Q: How can a nanobody grip a site where exposed strands, carrying largely hydrophobic side chains, are bordered by charged loops? The target is small ribosomal subunit protein uS19c.

Target sequence: MARSSKRGPFVANHLIREIRNLNIQKKRKLITTWSRASAIVPIMIGHTIAVHNGREHLPIYVTDRMVGHKLGEFVPTRNFRGHAKSDKGSRR

Starting nanobody: QLQLVESGGGLVQAGGSMRLSCAASGSISGYPMGWHRQAPGKQRELVAAIVGDEGLYDDSVKGRFTISRDNTKNTVYLQMNSLKVEDTAVYYCARHEPGIGGKLYWGQGTQVTVSS

Modelled complex:
């Protein structure tokens, strides 16, 4: 599957697809992602997204005030792995 | 400083049920609460979260576990039914402060052992 770069904010494809499906079905579930770099967009409001902080997934309840920030801003990170990038937490 | 204390763990046979409690030394009202578990040799994983009064679950426990809270007692519960040997782990309660730079508070854990 291809990822395209567009003018809009980055959101991981798996995350946007899952949220859209849940919104269509009017369902909620714990959405798990490693994509700390994904921007928070309006379709995410009201969902709970578990974002990996380098050790475990932490739940973030998305509110309208969070739109425009990145998911990783709401989970603390620590330099506990000793390397500059986390290959496990990104599809990029 | 907020303290979380888990209780209710122990030994249970497969197919059985167990209820965990997490007592907080301060308010949990308005905070997402979570139960995590760590099996021997594995990474700690989030199994259930409660936001407001809504429980959300990892697929591995959905339909078997129920998270709930009593804000007046500052206590979170995890009802575990139809337990399997693979549910054996130390279970940790966590309080997550929302917002940028939010803090995470952990309990010390309670051991759950499921025998066949």
């Amino acid at each position: 599957m291809a990822r395209s770069s567009k003018r809009g904010p980055f959101v991981a494809n798996h995350l946007i697809r899952e949220i859209r499906n849940l919104n269509i079905q009017k369902k909620r579930k714990l959405i798990t992602t490693w994509s700390r770099a994904s921007a928070i967009v309006p379709i995410m409001i009201g969902h709970t997204i578990a974002v990996h902080n380098g050790r475990e997934h932490l739940p973030i309840y998305v509110t309208d005030r969070m739109v425009g920030h990145k998911l990783g801003e709401f989970v603390p990170t620590r330099n506990f792995r000793g390397h500059a990038k986390s290959d496990k937490g990104s599809r990029r | 400083q907020l303290q979380l204390v888990e209780s209710g763990g122990g030994l249970v046979q497969a197919g059985g049920s167990m209820r965990l409690s997490c007592a907080a030394s301060g308010s949990i009202s308005g905070y997402p609460m979570g139960w995590h578990r760590q099996a021997p040799g594995k990474q700690r994983e989030l199994v259930a979260a409660i936001v407001g009064d809504e429980g959300l679950y990892d697929d591995s426990v959905k339909g078997r576990f129920t998270i709930s809270r009593d804000n007046t007692k500052n206590t979170v519960y995890l009802q575990m039914n139809s337990l399997k040997v693979e549910d054996t782990a130390v279970y940790y309660c966590a309080r997550h402060e929302p917002g940028i730079g939010g803090k995470l508070y952990w309990g010390q854990g309670t051991q759950v052992t499921v025998s066949s």

A: It has to cover nonpolar surface while accommodating the charges and backbone groups nearby. The structures and outcomes here are a model's predictions of binding, computed rather than measured. Numbering runs sequentially along each chain, without an antibody scheme. Every replacement is in the binder, and each mutant is compared with the parent sequence, meaning the best design up to that point.

Q: In CDR2, binder Glu54 rests against target Arg28 and forms a salt bridge with it. What does E54R do?

A: Predicted affinity is lower, and the mutant has no reliable modelled placement. Putting a positive charge beside the target's arginine probably turns attraction into repulsion.

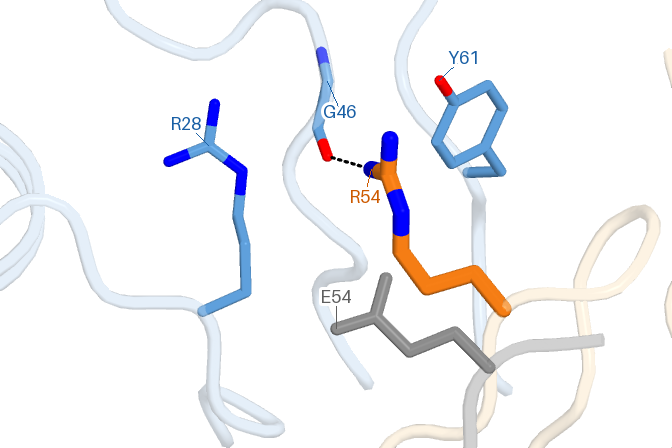
E54R is shown with target Arg28, Gly46 and Tyr61, with the old side chain gray, the new one orange and target residues blue. These views use one predicted model apiece and draw its polar contacts as dashes; only those that persist from model to model count as bonds in the text.

Q: In CDR3, binder His96 hydrogen-bonds to the backbone of target Pro59, and binder Gly102 grazes target Pro76. What about H96V/G102L?

A: The pair is predicted to be damaging, and the new contacts are uncertain. Valine's side chain cannot make that hydrogen bond, and leucine adds bulk where there was none, so either could be responsible.

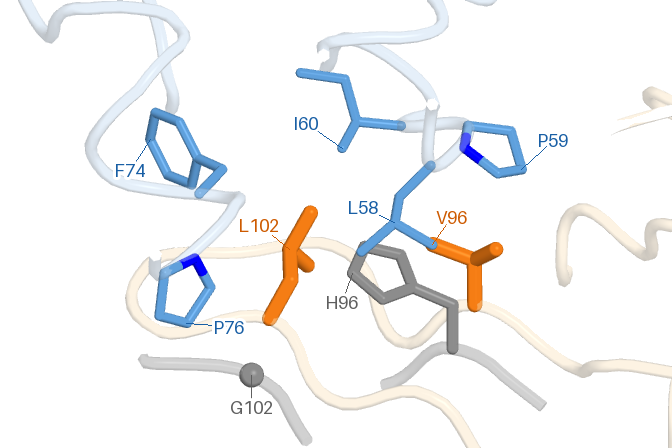
H96V/G102L is shown with target Leu58, Pro59, Ile60, Phe74 and Pro76.

Q: Binder Leu56, in CDR2, nestles among target Arg28, Lys29, Leu30 and Thr48. How does L56F fare?

A: It has lower predicted affinity, with no dependable bound arrangement. A rigid aromatic ring may fit poorly in a space that accepts a branched aliphatic chain.

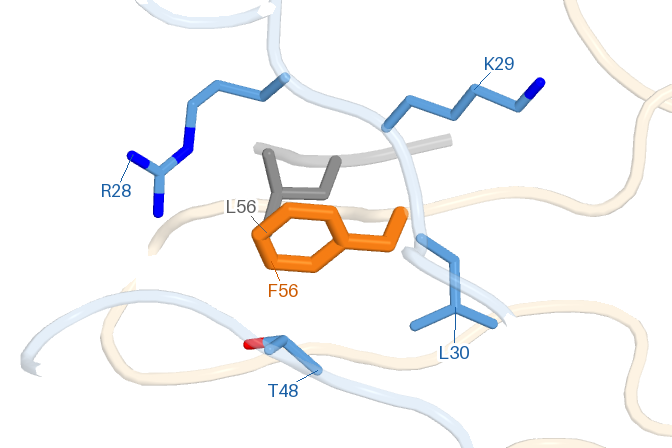
L56F is shown with target Arg28, Lys29, Leu30 and Thr48.

Q: And G102W alone, at the glycine that skims target Pro76?

A: Predicted affinity is lower, and the complex is too uncertain to read contacts from. Both mutants that enlarge this position lose ground, suggesting that the loop needs glycine's small size or flexibility.

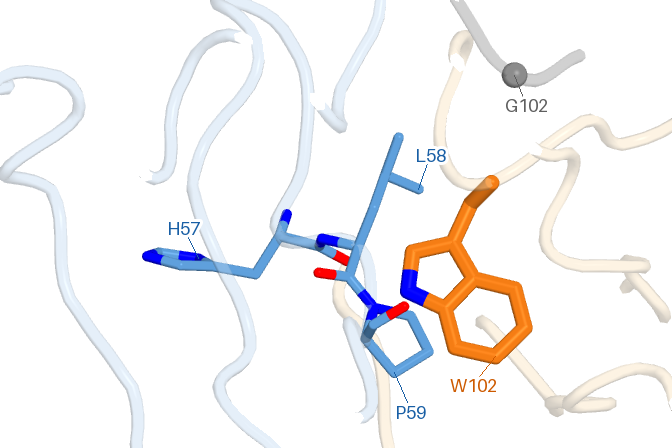
G102W, laid onto the parent sequence's pose, is shown with target His57, Leu58 and Pro59.

Q: Binder Pro32, in CDR1, has no consistent contact with the target. What happens with P32I?

A: Predicted affinity is much higher, and this mutant becomes the parent sequence. Ile32 lies against target Pro59, Ile60 and Tyr61. Its branched hydrocarbon side chain probably helps by burying a nonpolar stretch of strand that proline does not engage.

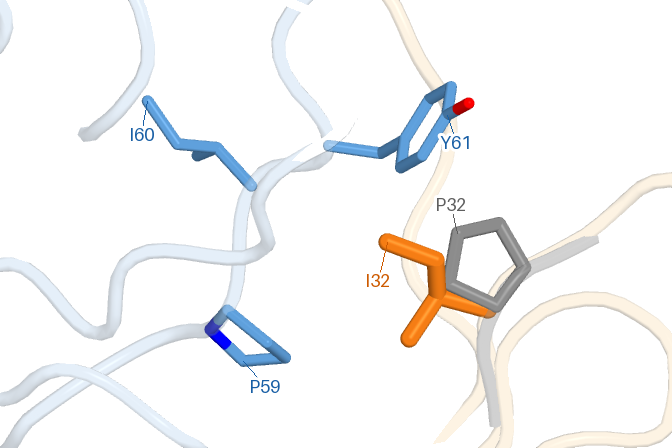
P32I is shown with target Pro59, Ile60 and Tyr61, with the old binder laid onto the new pose.

Q: With Ile32 in place, what about E54D, which shortens the acid paired with target Arg28?

A: It is predicted to be tolerated, with little change either way. Asp54 holds no steady contact with the target, so the salt bridge appears dispensable in this background. The parent sequence keeps glutamate.

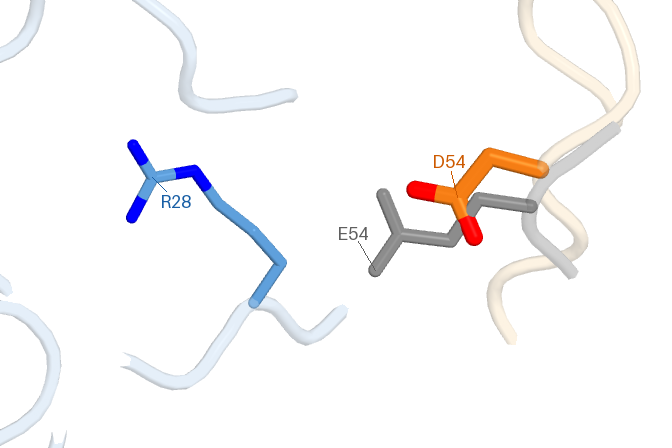
E54D is shown with target Arg28.

Q: L56T/E97G changes the leucine lying against target Arg28, Lys29, Leu30 and Thr48, plus a CDR3 glutamate with no stable target partner. What follows?

A: Predicted affinity is far lower. Thr56 still meets target Lys29 and Leu30 but loses the other two, while Gly97 gains no partner. Poorer hydrophobic coverage or a floppier CDR3 could explain this, and the mutant cannot separate them.

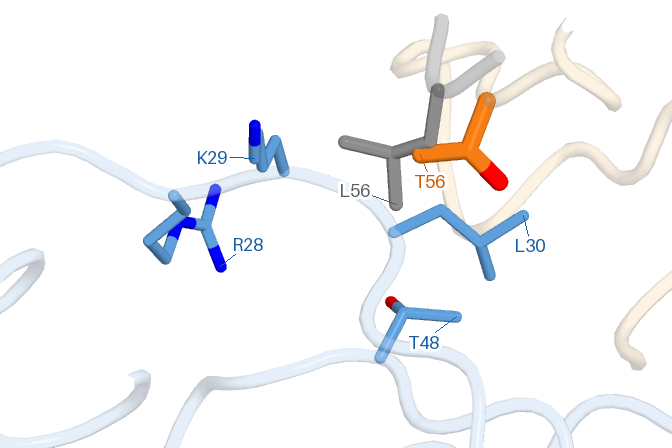
The L56T replacement is shown with target Arg28, Lys29, Leu30 and Thr48.

Q: Binder Tyr57, in CDR2, only brushes target Leu30. Does Y57I matter?

A: Predicted affinity is about the same, so the parent sequence stands. Ile57 makes the same glancing contact, suggesting that the ring contributes little. Elsewhere, binder Arg44 no longer sits near the like charge of target Arg55, without evident benefit.

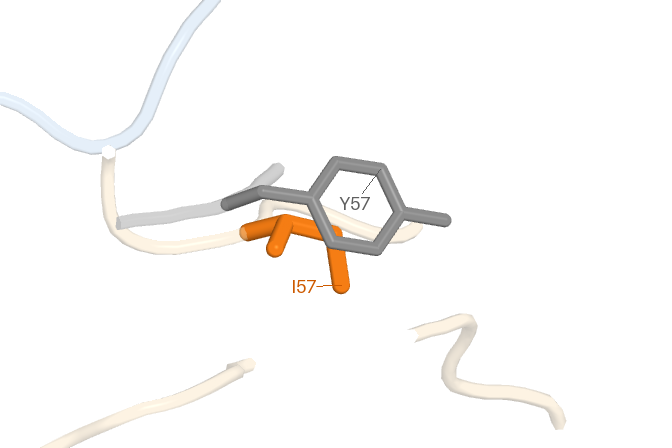
Y57I is shown with no target residue close enough to be drawn.

Q: Binder Ala49, in CDR2, sits against target Pro59. What is the result of A49F?

A: The replacement is predicted to be severely damaging, and no convincing complex emerges. Alanine's methyl group already reaches the target, so a phenyl ring probably has too little room.

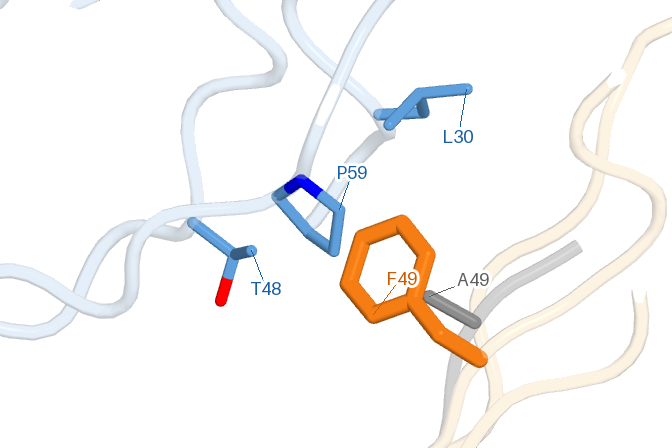
A49F is shown with target Leu30, Thr48 and Pro59.

Q: E54Q removes the charge that pairs with target Arg28. How does that compare?

A: Predicted affinity is essentially unchanged, and the replacement is not kept. The binder shifts, with Gln54 still touching target Arg28 but making no salt bridge. Losing the negative charge seems acceptable here, whereas reversing it was unfavorable in the starting nanobody.

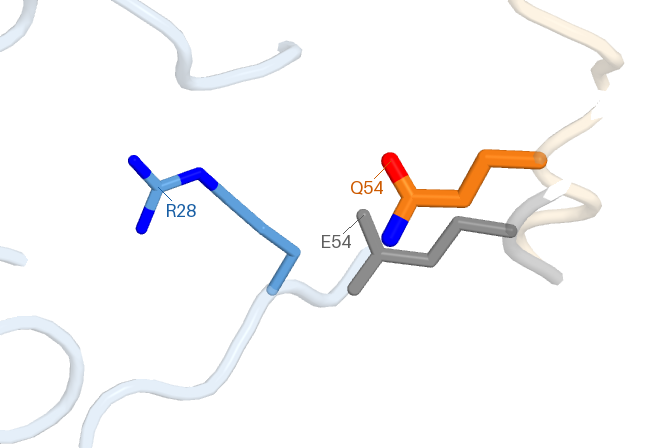
E54Q is shown with target Arg28.

Q: In the current parent sequence, CDR3's Gly101 has only faint contact with target Glu73. What about G101N?

A: It is predicted to be neutral, so glycine stays. Asn101 makes a backbone-to-backbone hydrogen bond with target Glu73, and binder Arg44 moves clear of target Arg55. Glycine makes that same bond in the starting complex, which may be why asparagine adds nothing evident.

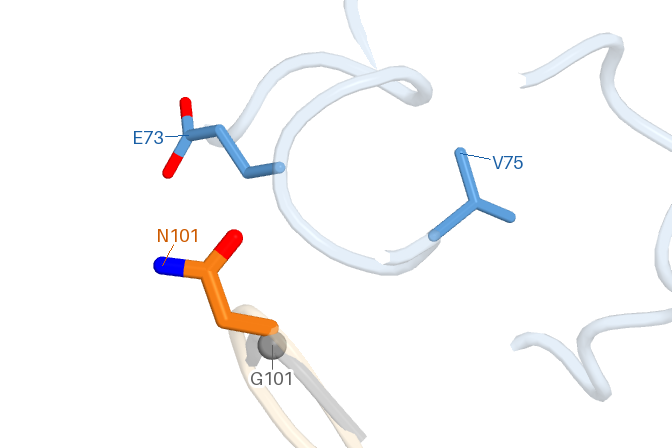
G101N is shown with target Glu73 and Val75.

Q: What does L56Y do to the leucine's fit among target Arg28, Lys29, Leu30 and Thr48?

A: Predicted affinity is much lower, and the binder cannot be placed with confidence. As with phenylalanine, the likely difficulty is the ring's size and shape.

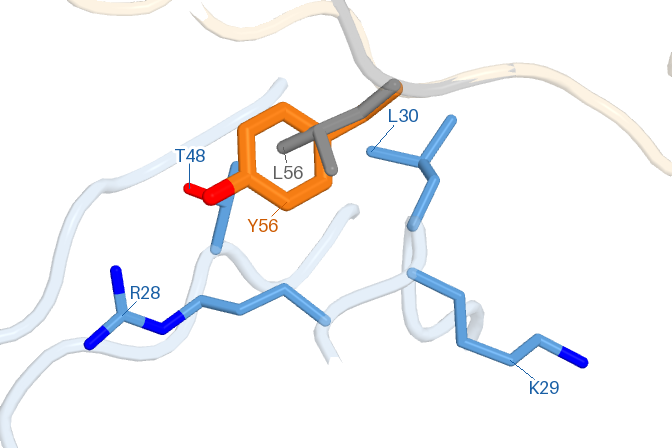
L56Y, laid onto the parent sequence's pose, is shown with target Arg28, Lys29, Leu30 and Thr48.

Q: Binder Gly99, in CDR3, just reaches target Phe74. How does G99D fare?

A: It is predicted to be tolerated, with no gain to carry forward. Asp99 touches target Phe74 just as lightly, and binder Arg44 again parts from target Arg55. The position may be exposed enough to leave an acid in water.

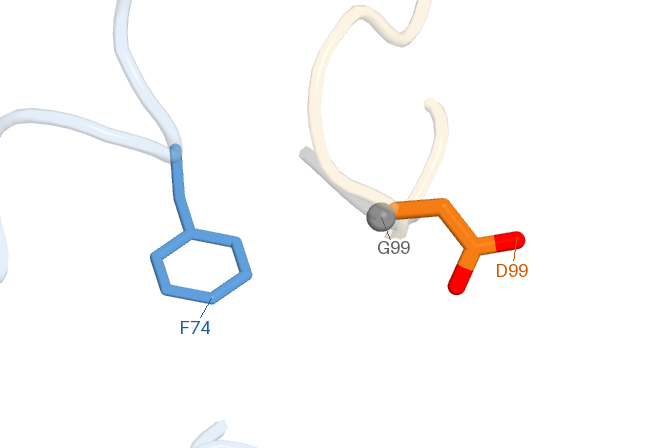
G99D is shown with target Phe74.

Q: Binder His96 now leans on target Leu58. What happens with H96D?

A: The mutant has far lower predicted affinity and no trustworthy pose. A plausible cause is the cost of stripping water from a carboxylate beside this hydrophobic strand. Since the mutant containing Val96 also loses ground, histidine's shape or hydrogen bonding may matter too.

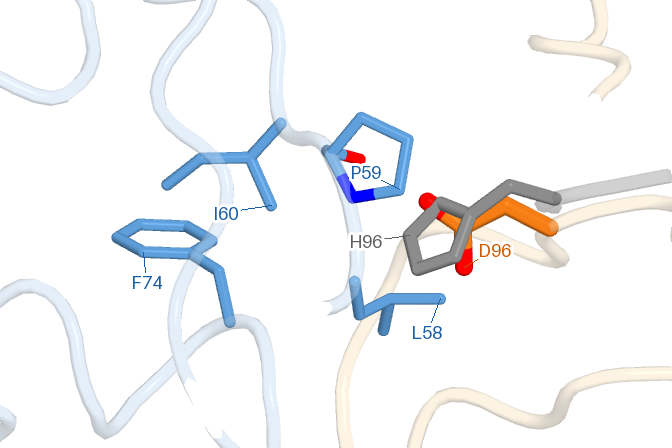
H96D is shown with target Leu58, Pro59, Ile60 and Phe74.

Q: In CDR2, Val51 contacts target Thr48 and Tyr61, while binder Leu56 contacts target Arg28, Lys29, Leu30 and Thr48. What about V51F/L56W?

A: Together they are predicted to be highly damaging, leaving the binding geometry unresolved. Crowding by tryptophan would agree with the other aromatics at binder position 56, but the effect of Phe51 alone is unknown.

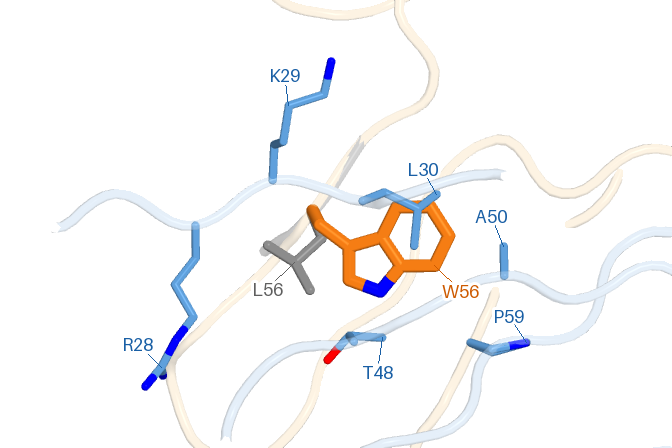
The L56W replacement, laid onto the parent sequence's pose, is shown with target Arg28, Lys29, Leu30, Thr48, Ala50 and Pro59.

Q: G99V puts a hydrophobic side chain on the glycine that grazes target Phe74. What is the outcome?

A: Predicted affinity hardly moves, and the parent sequence is retained. Val99 lightly meets target Glu73 and Phe74. Binder His96 gains a hydrogen bond to the backbone of target Phe74 and contact with target Val75, and binder Leu104 reaches target Pro76. Meanwhile binder Val51 leaves target Thr48, and binder Arg44 separates from target Arg55. These changes may roughly cancel.

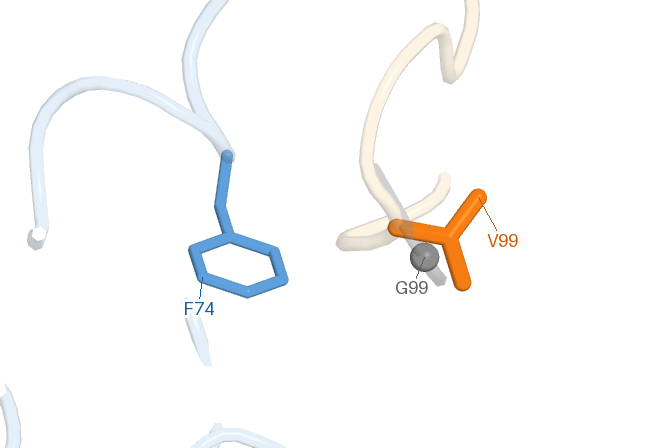
G99V is shown with target Phe74.

Q: Binder Pro98, in CDR3, makes no lasting target contact. What does P98N do?

A: It is predicted to be advantageous and joins Ile32 in the parent sequence. Asn98 lies against target Tyr61 and hydrogen-bonds to its backbone, probably adding a polar anchor beside the patch that binder Ile32 covers. Binder Arg44 also leaves target Arg55, but that happens in neutral mutants too and is unlikely to explain the gain.

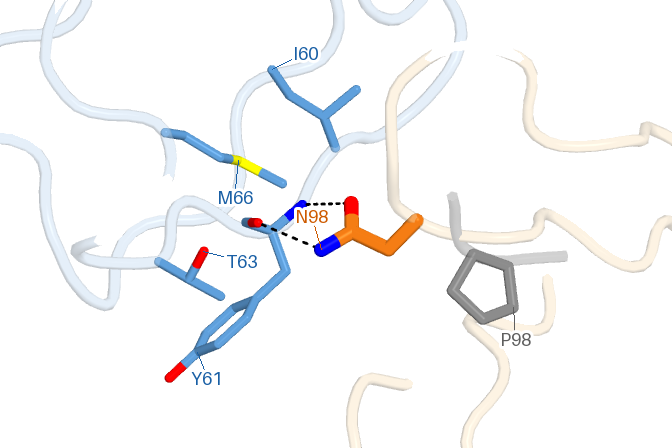
P98N is shown with target Ile60, Tyr61, Thr63 and Met66.

Q: L56V/L104T shortens two leucines, the first against target Arg28, Lys29, Leu30 and Thr48, the second in CDR3 against target Leu58. How does it compare?

A: Predicted affinity is higher, and both replacements are kept. Val56 retains all four neighbors, while Thr104 only skims target Leu58. The pose shifts: binder Tyr57 gains a backbone-to-backbone hydrogen bond with target Leu30, and binder Trp106 meets target Leu58. Binder Ala49 loses contact with target Pro59, and binder Glu54 loses its salt bridge. Smaller side chains may let the nanobody settle differently, though neither replacement can be credited alone.

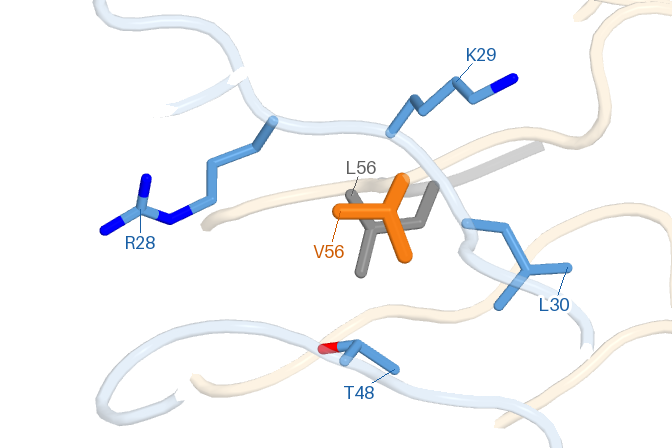
The L56V replacement is shown with target Arg28, Lys29, Leu30 and Thr48.

Q: Which design ranks highest overall?

A: The one carrying P32I/L56V/P98N/L104T, which has a confidently modelled interface and much higher predicted affinity than the starting nanobody.

Its sequence: QLQLVESGGGLVQAGGSMRLSCAASGSISGYIMGWHRQAPGKQRELVAAIVGDEGVYDDSVKGRFTISRDNTKNTVYLQMNSLKVEDTAVYYCARHENGIGGKTYWGQGTQVTVSS

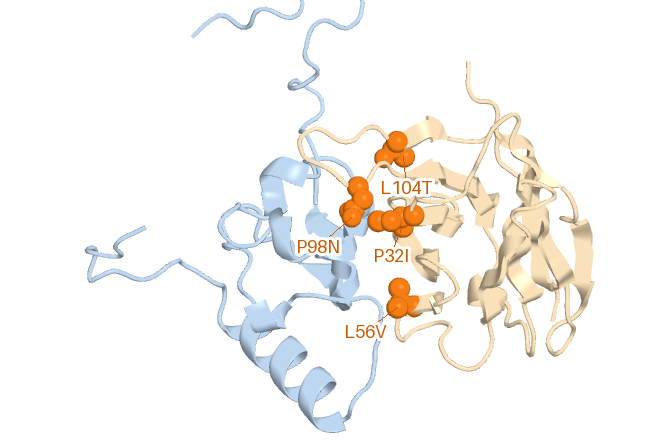
The whole final complex is shown with the target pale blue, the binder pale orange and side chains that differ from the start as orange spheres.

Q: What does this target want from a binder?

A: The predictions favor covering the target strand from Leu58 to Tyr61. The clearest gains come from a branched hydrophobic residue at binder position 32 and an asparagine at 98 that bonds to the strand's backbone. Binder Leu46, Val51, His96 and Trp106 complete that cover. Alongside it, binder Ile100 meets target Phe74, and binder Gly101 bonds to the backbone of target Glu73.

At the target loop from Arg28 to Leu30, they favor an aliphatic residue at binder position 56, either leucine or, together with Thr104, valine. The best design also has the backbone bond from binder Tyr57 and two framework salt bridges, binder Arg44 to target Glu56 and binder Asp59 to target Lys29, though no mutant isolates their value. Binder positions 57, 99 and 101 accept the side chains tried, and 54 need not be charged.

The predictions argue against aromatic rings at binder positions 49 and 56, bulk at 102, a positive charge at 54 and an acid at 96. They favor compact nonpolar side chains where the fit is close, with polar groups placed to meet the target's backbone.